# Mutating a minibinder against a bacterial PTS EIIB domain

The target was a bacterial PTS EIIB type-2 domain-containing protein, from a family that relays phosphate during sugar uptake.

Target sequence, possibly one domain of the protein: MKDKVNILLVCGYGVGSSLLLKMTAEKQMVKYGINAEMKHTSAGEASGFSDWADIIAVNSKLADIVNEREFPGKHIIKIMNIMNGDEVGSAINNVVQEYYKDAIKR

Starting minibinder, 83 residues: GPPELEALMEEQIDNFEELIEQFDDEEAKKHLFELVRGFRRTGDAEAVLDKFRRKTGVSDEMVDFAEGFFDHLEDFLEEKKNQ

Here is the predicted structure of the unmutated complex.
């Protein structure tokens, strides 16, 4: 039923590297035709977005801080290289194809 | 450094410049490109960040963005050294 997916981008303890990841993902959403709303945040503030977020894309180095206990029932994607568009885009698209097909633009 | 690592670093810098192009603020883009040129010349991230922080009109968000890139670059290159 959701025709728009909410994606939280998390990298580092500051907002700067999370912005890098968010901007990388934004280019990929255009490429894959995914209707998404995106927000970026630091690891320390990420839990405040739990109700809003459908998908959390997080730098793999932070997975012990950004975890399923803080985001019950949400899809957490671990990203090795936050500036690798192919990695980021394909990981998000795999979740969208399986769980959020109505968010894919035709 | 080793030619393989230099090529990988240049790829990351190219990706960063592509993100800089997305800013609407032309003065911000000018300062960010100057930061990149300085880094290419010296390899000294802290020196270019120090200059960047002192520029008139550079917001906290822009500083965070630039710092985030150098943090990413450091992690990326360390990972590639370890294979």
């Amino acid at each position: 039923m959701k025709d728009k997916v909410n994606i939280l981008l998390v990298c580092g303890y500051g907002v700067g590297s999370s912005l890098l990841l968010k901007m990388t993902a934004e280019k990929q959403m255009v490429k894959y035709g995914i209707n998404a709303e995106m927000k970026h945040t630091s690891a320390g503030e990420a839990s405040g977005f739990s109700d809003w977020a459908d998908i959390i894309a997080v730098n793999s180095k932070l997975a012990d801080i950004v975890n399923e206990r803080e985001f019950p029932g949400k899809h957490i994607i671990k990203i090795m290289n936050i500036m690798n568009g192919d990695e980021v885009g394909s990981a998000i698209n795999n979740v969208v194809q399986e769980y959020y097909k109505d968010a894919i633009k035709r | 450094g080793p030619p393989e690592l230099e090529a990988l670093m240049e790829e990351q810098i190219d990706n960063f410049e592509e993100l800089i192009e997305q800013f609407d603020d032309e003065e911000a883009k000018k300062h960010l490109f100057e930061l990149v040129r300085g880094f290419r010349r010296t390899g000294d991230a802290e020196a270019v960040l120090d200059k960047f922080r002192r520029k008139t009109g550079v917001s906290d968000e822009m500083v965070d963005f630039a710092e985030g890139f150098f943090d990413h670059l450091e992690d990326f290159l360390e990972e590639k050294k370890n294979q």

The site comprised a target helix bearing Leu19, Leu20, Met23 and Lys27, and nearby loops bearing Tyr13, Lys61 and Met80 to Met83. The binder met it with its first and fourth helices.

Nothing was assayed: all structures and effects on binding were model predictions. Each trial was compared with the parent sequence, the best design up to that point.

## p.Gln12Ser, p.Gln22Phe and p.Asp64Arg

In the binder's first helix, Gln12 grazed the target's Asn81 and Met83, and Gln22 packed against its Met23 and Lys27. Asp64, in the fourth, brushed target Val15 and Gly16.

According to the prediction, this variant bound worse than the parent sequence. Ser12 and Arg64 made only glancing contacts, Phe22 kept Lys27 but lost Met23, and binder Phe65 lost target Leu19. Thinner packing on the target helix may explain the setback.

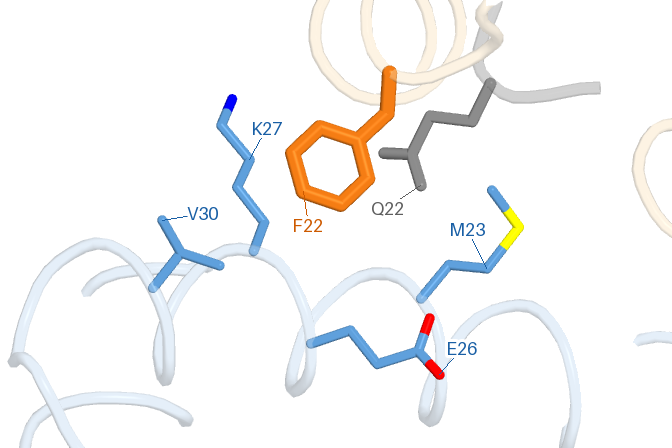
p.Gln22Phe near target Met23 and Lys27, with the old side chain gray, the new one orange and target residues blue. The close-ups each come from a single predicted structure, whose polar contacts are dashed; the discussion ignores those that don't recur across predictions.

## p.Phe39Tyr and p.Phe65Leu

Binder Phe39, in the second helix, had no lasting target contact. Phe65, in the fourth, lay against the target's Leu19, Leu20 and Met23.

Of the two designs, the better predicted binder was the variant, which became the parent sequence. Leu65 kept all three partners, while Tyr39 stayed off the target. Among several nearby shifts, binder Phe16 gained target Met83, and Gln22 hydrogen-bonded to the target's Met23 backbone. A smaller hydrophobic side chain perhaps let the helices settle together, though neither mutation was tried alone.

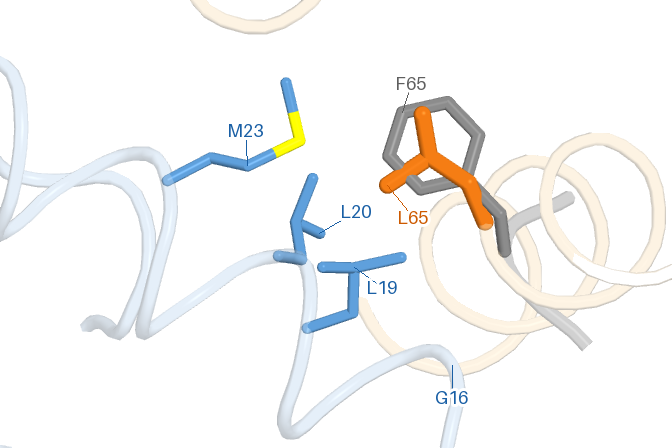
p.Phe65Leu beside target Leu19, Leu20 and Met23.

## p.Phe16Leu, p.Leu19Val and p.Glu79Asp

The binder's Phe16 rested on target Leu20 and Met83, and its Leu19 on target Met23. Its Glu79 formed a salt bridge with target Lys61.

With these mutations, predicted binding held about level, and the parent sequence stayed. Leu16 only skimmed its partners, but Val19 reached both Leu20 and Met23, and Asp79 preserved the bridge. Packing losses and gains may have cancelled.

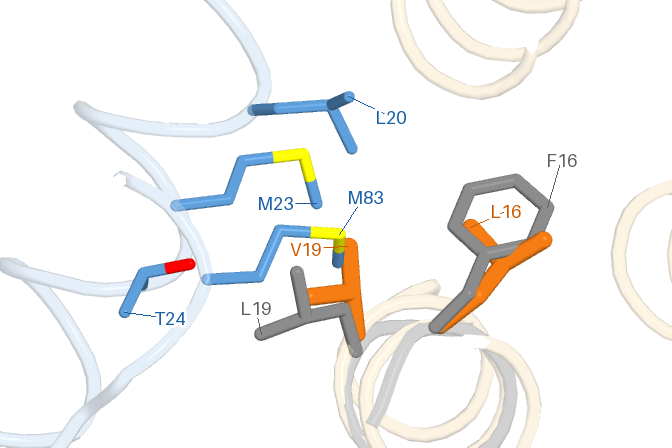
p.Leu19Val and p.Phe16Leu with target Leu20, Met23 and Met83.

## p.Glu61Met and p.Val63Ile

In the binder's fourth helix, Glu61 leaned on target Leu19, while Val63 had no regular partner on the target.

As a result of these mutations, predicted affinity was neither clearly gained nor lost, so both were dropped. Met61 covered the same leucine, and Ile63 remained outside the interface. Glutamate's methylene groups may already have supplied enough nonpolar contact.

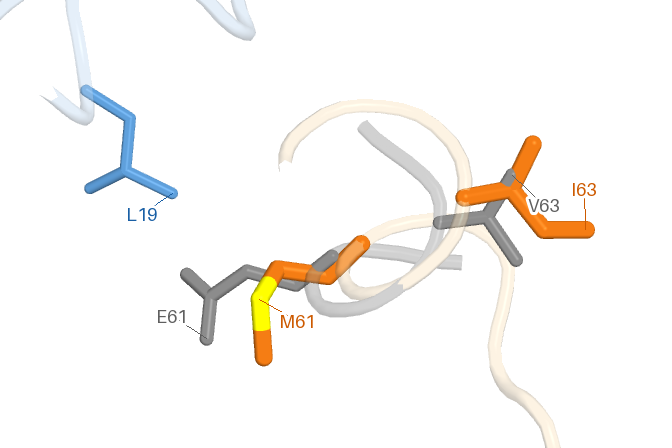
p.Glu61Met and p.Val63Ile, shown with target Leu19.

## p.Glu61Val, p.Asp71Arg and p.His72Lys

Binder Glu61 touched target Leu19, Asp71 made no consistent contact, and His72 nestled against the target's Ile82 and Met83.

The variant's predicted affinity decreased sharply, and it was discarded. It could not be placed reliably on the target, so its contacts were unknown. Lysine's charge beside two hydrophobic residues was one plausible cause.

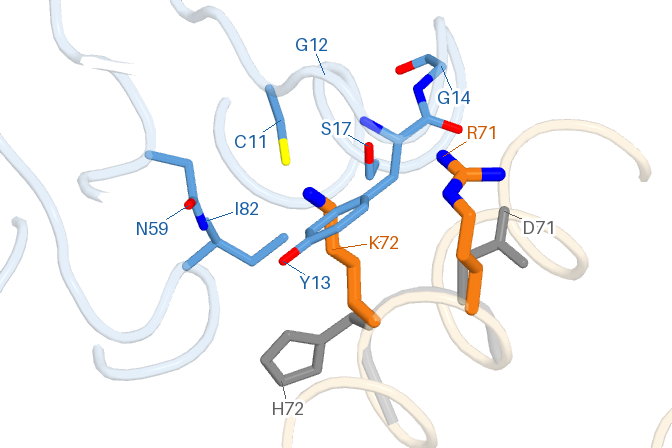
p.His72Lys and p.Asp71Arg laid onto the parent sequence's pose, near target Tyr13, Ser17, Asn59 and Ile82.

## p.Phe16Tyr, p.Leu19Tyr and p.Phe23Leu

The binder's Phe16 contacted target Leu20 and Met83. Its Leu19 and the loop residue Phe23 both pressed on target Met23.

The model predicted far worse binding than for the parent sequence, which was retained. No trustworthy binding arrangement emerged. The tyrosines may have forced hydroxyl groups and extra bulk into an oily patch, although losing the Phe23 ring could also have mattered.

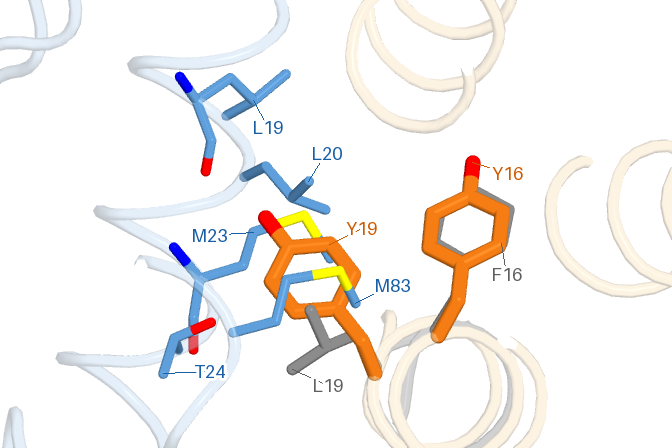
p.Leu19Tyr and p.Phe16Tyr laid onto the parent sequence's pose, by target Leu20, Met23 and Met83.

## p.Gln22Leu, p.Glu61Tyr and p.Gly68Leu

Binder Gln22 hydrogen-bonded to the target's Met23 backbone, and Glu61 met target Leu19. Gly68, in the fourth helix, lightly touched target Gly16, Ser17 and Leu20.

Of the two, the parent sequence was by far the better predicted binder and was kept. The variant's position on the target was uncertain. Where even glycine reaches the target, leucine probably lacks room, but the other mutations could share the blame.

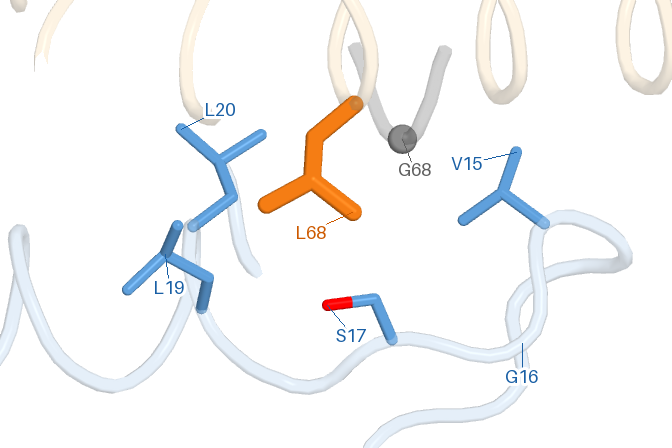
p.Gly68Leu facing target Gly16, Ser17 and Leu20.

## p.Gln12His and p.Glu79Gln

Binder Gln12 skimmed the target's Asn81 and Met83, while Glu79 paired with its Lys61.

Here predicted binding worsened greatly, and neither mutation was kept. His12 packed on Met83, but neutral Gln79 merely brushed Lys61, and binder Gln22 lost its hydrogen bond. Since aspartate had been tolerated at position 79, the missing negative charge was a reasonable suspect.

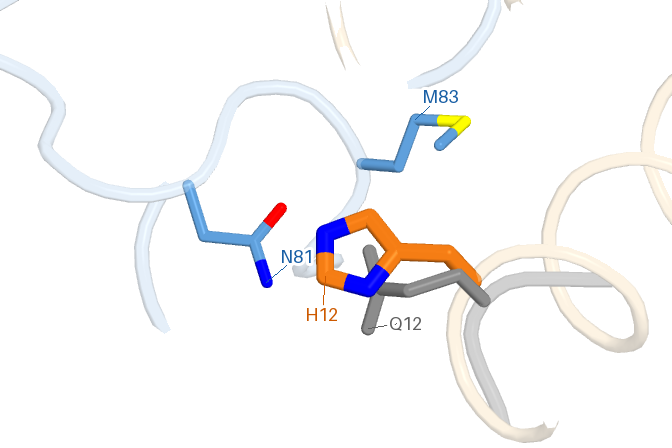
p.Gln12His next to target Asn81 and Met83.

## p.His72Met and p.Glu79Tyr

The binder's His72 sat against target Ile82 and Met83, and its Glu79 bridged to target Lys61.

These mutations cost predicted affinity, leaving the parent sequence in place. Met72 retained both partners, while Tyr79 traded the salt bridge for packing on target Met80. That new contact apparently did not make up for the charge pair.

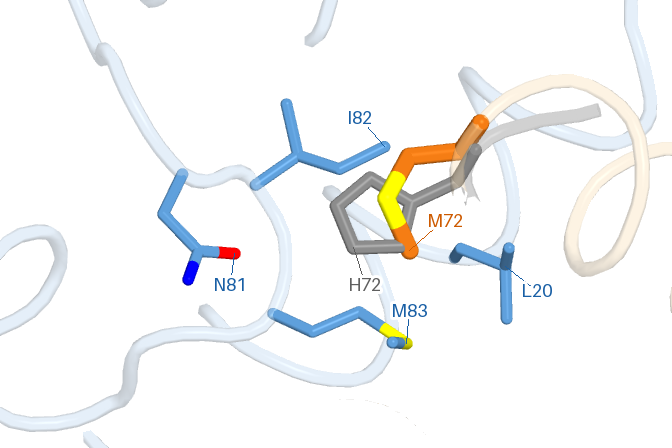
p.His72Met with target Asn81, Ile82 and Met83.

## p.Leu65Tyr and p.His72Phe

Binder Leu65 covered the target's Leu19, Leu20 and Met23, and His72 its Ile82 and Met83.

The variant's modelled affinity decreased, so it was set aside. Tyr65 kept the same partners and Phe72 added target Asn81, so these contacts did not explain the decline. Tyrosine may have been too large or polar for leucine's place.

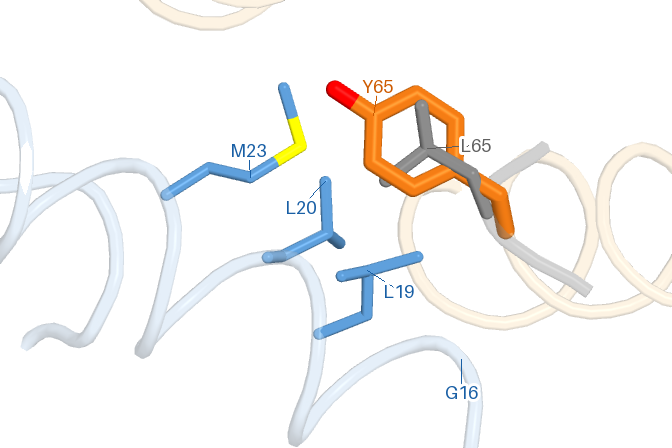
p.Leu65Tyr against target Leu19, Leu20 and Met23.

## p.Asp64Asn and p.Asp75Phe

Both aspartates lay in the binder's fourth helix, Asp64 grazing target Val15 and Gly16, and Asp75 grazing target Lys61.

According to the prediction, the variant bound about as well as the parent sequence, which stayed. Asn64 only brushed Gly16, while Phe75 packed against target Tyr13. The added aromatic contact brought no evident net benefit.

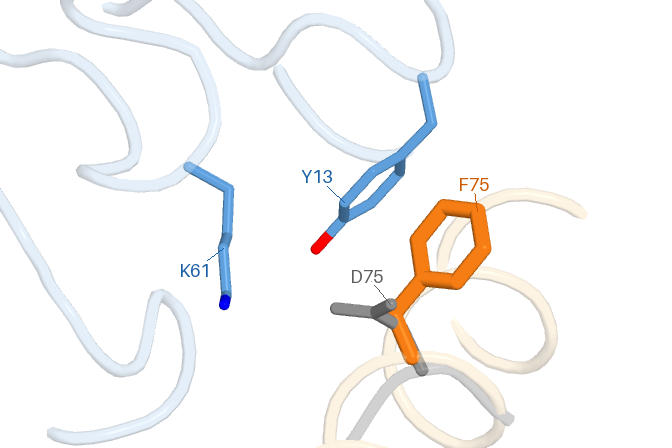
p.Asp75Phe near target Tyr13 and Lys61.

## p.Leu19Val and p.Leu65Gln

The binder's Leu19 and Leu65 both touched target Met23, with Leu65 also reaching target Leu19 and Leu20.

Between the two, the prediction strongly favored the parent sequence, and the variant, which had no dependable placement, was dropped. Valine at position 19 had been tolerated earlier, so the likelier cause was Gln65, a polar amide facing hydrophobic side chains.

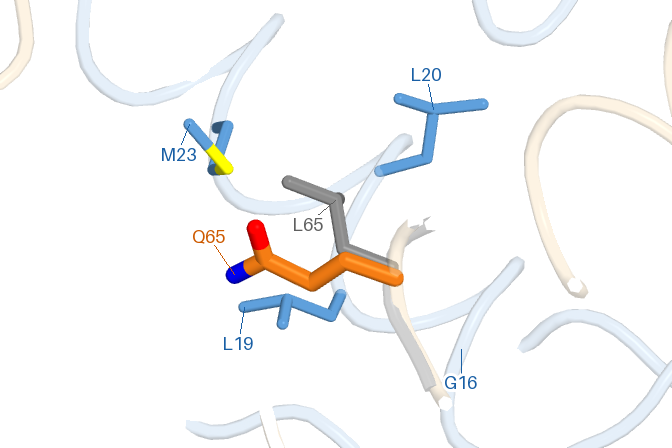
p.Leu65Gln laid onto the parent sequence's pose, by target Leu19, Leu20 and Met23.

## p.Glu61Met and p.Phe76Tyr

Binder Glu61 rested on target Leu19, and Phe76, late in the fourth helix, just reached target Asn81.

Predicted binding held roughly steady, and the parent sequence was unchanged. Met61 again kept the leucine contact, and Tyr76 packed more fully on Asn81. Binder Gln22 lost its hydrogen bond, as in some other level trials, suggesting that bond was dispensable.

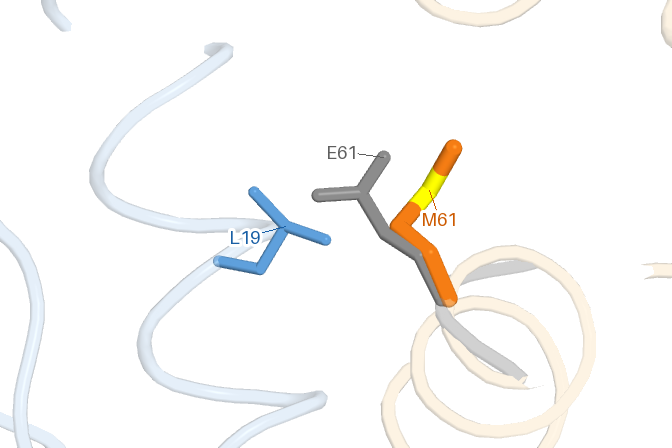
p.Glu61Met beside target Leu19.

## p.Asn15Ala and p.His72Phe

Asn15, in the binder's first helix, hydrogen-bonded to the backbone of target Met83. His72 packed on target Ile82 and Met83.

As a result of this pair, predicted affinity was gained, and the variant became the parent sequence. Ala15 replaced the hydrogen bond with packing on Met83, while Phe72 spanned Asn81, Ile82 and Met83. Nonpolar cover probably suited this loop, and alanine also favors helices. Neither mutation was isolated, but the result pointed toward Tyr65 as the problem in the earlier Phe72 trial.

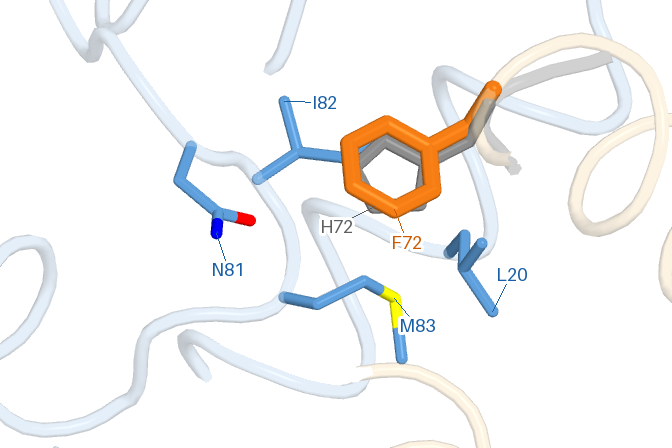
p.His72Phe against target Asn81, Ile82 and Met83.

## p.Gln12Asn, p.Lys55Met and p.Asp71Gly

In the new parent sequence, Gln12 hydrogen-bonded to target Asn81. Lys55, in a binder loop, had no stable target contact, and Asp71 brushed target Tyr13.

The variant's predicted affinity increased, and all three mutations were carried forward. Asn12 kept the hydrogen bond and added packing on Met83. Met55 stayed off the target, and Gly71 still only brushed Tyr13. Binder Phe76 gained target Met80 and Asn81, while Glu61 lost target Leu19. Shorter side chains at 12 and 71 may have let the binder sit closer to the target's loops.

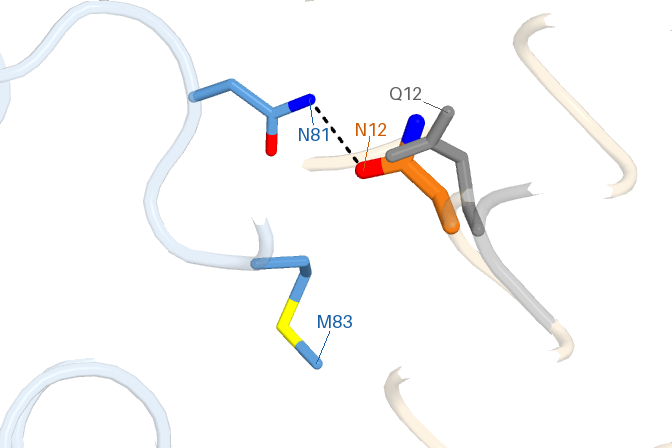
p.Gln12Asn with target Asn81 and Met83.

## p.Ala15Met and p.Gly68Asn

Binder Ala15 was tucked against target Met83, and Gly68 lightly contacted target Tyr13 and Ser17.

The variant was predicted to bind far worse than the parent sequence and was rejected. The model could not settle on a reliable complex. Both mutations added bulk at close approaches, so crowding was likely, consistent with the earlier trial containing Leu68.

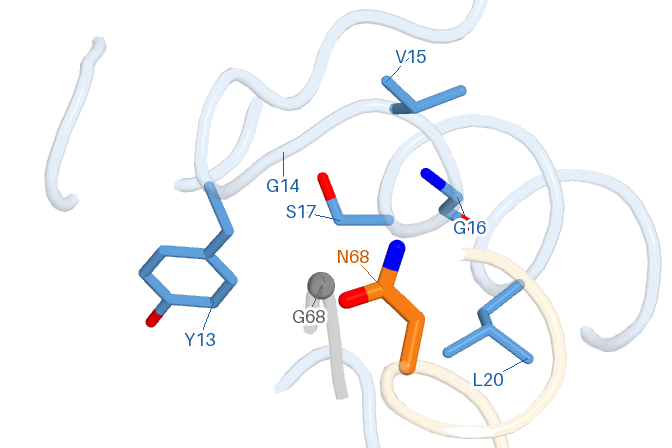
p.Gly68Asn near target Tyr13, Gly16 and Ser17.

## The resulting design

The best design carried p.Gln12Asn, p.Asn15Ala, p.Phe39Tyr, p.Lys55Met, p.Phe65Leu, p.Asp71Gly and p.His72Phe. It was predicted to bind far better than the starting minibinder, with a confidently modelled interface.

Its sequence: GPPELEALMEENIDAFEELIEQFDDEEAKKHLFELVRGYRRTGDAEAVLDKFRRMTGVSDEMVDLAEGFFGFLEDFLEEKKNQ

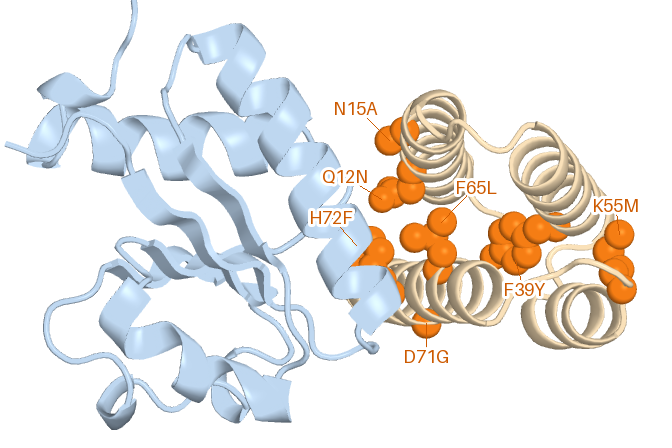
The final complex, with the target pale blue, the binder pale orange and side chains that differ from the start as orange spheres.

## What this target wants from a binder

Mutations always came in groups, so these preferences are inferences. The predictions favored hydrophobic cover for the target's Leu19, Leu20, Met23 and Met83, supplied by binder Phe16, Leu19, Phe23, Leu65 and Phe69. At position 65, the variant with leucine outdid those with phenylalanine, tyrosine or glutamine.

Along the target's Met80 to Met83 loop, they favored a short hydrogen-bonding amide at binder position 12, a small nonpolar residue at 15, and aromatic rings at 72 and 76.

Acidic binder residues met the target's lysines. Glu18 paired with Lys27, and both variants that removed the charge at 79 did worse. In the final model, however, Asp75 supplied the bridge to Lys61 and also hydrogen-bonded to target Tyr13.

The predictions argued against replacing binder Gly68 with anything bulkier, putting a long side chain at 15, or placing polar or charged groups against the hydrophobic patch. Making positions 61 or 75 more hydrophobic brought no predicted gain.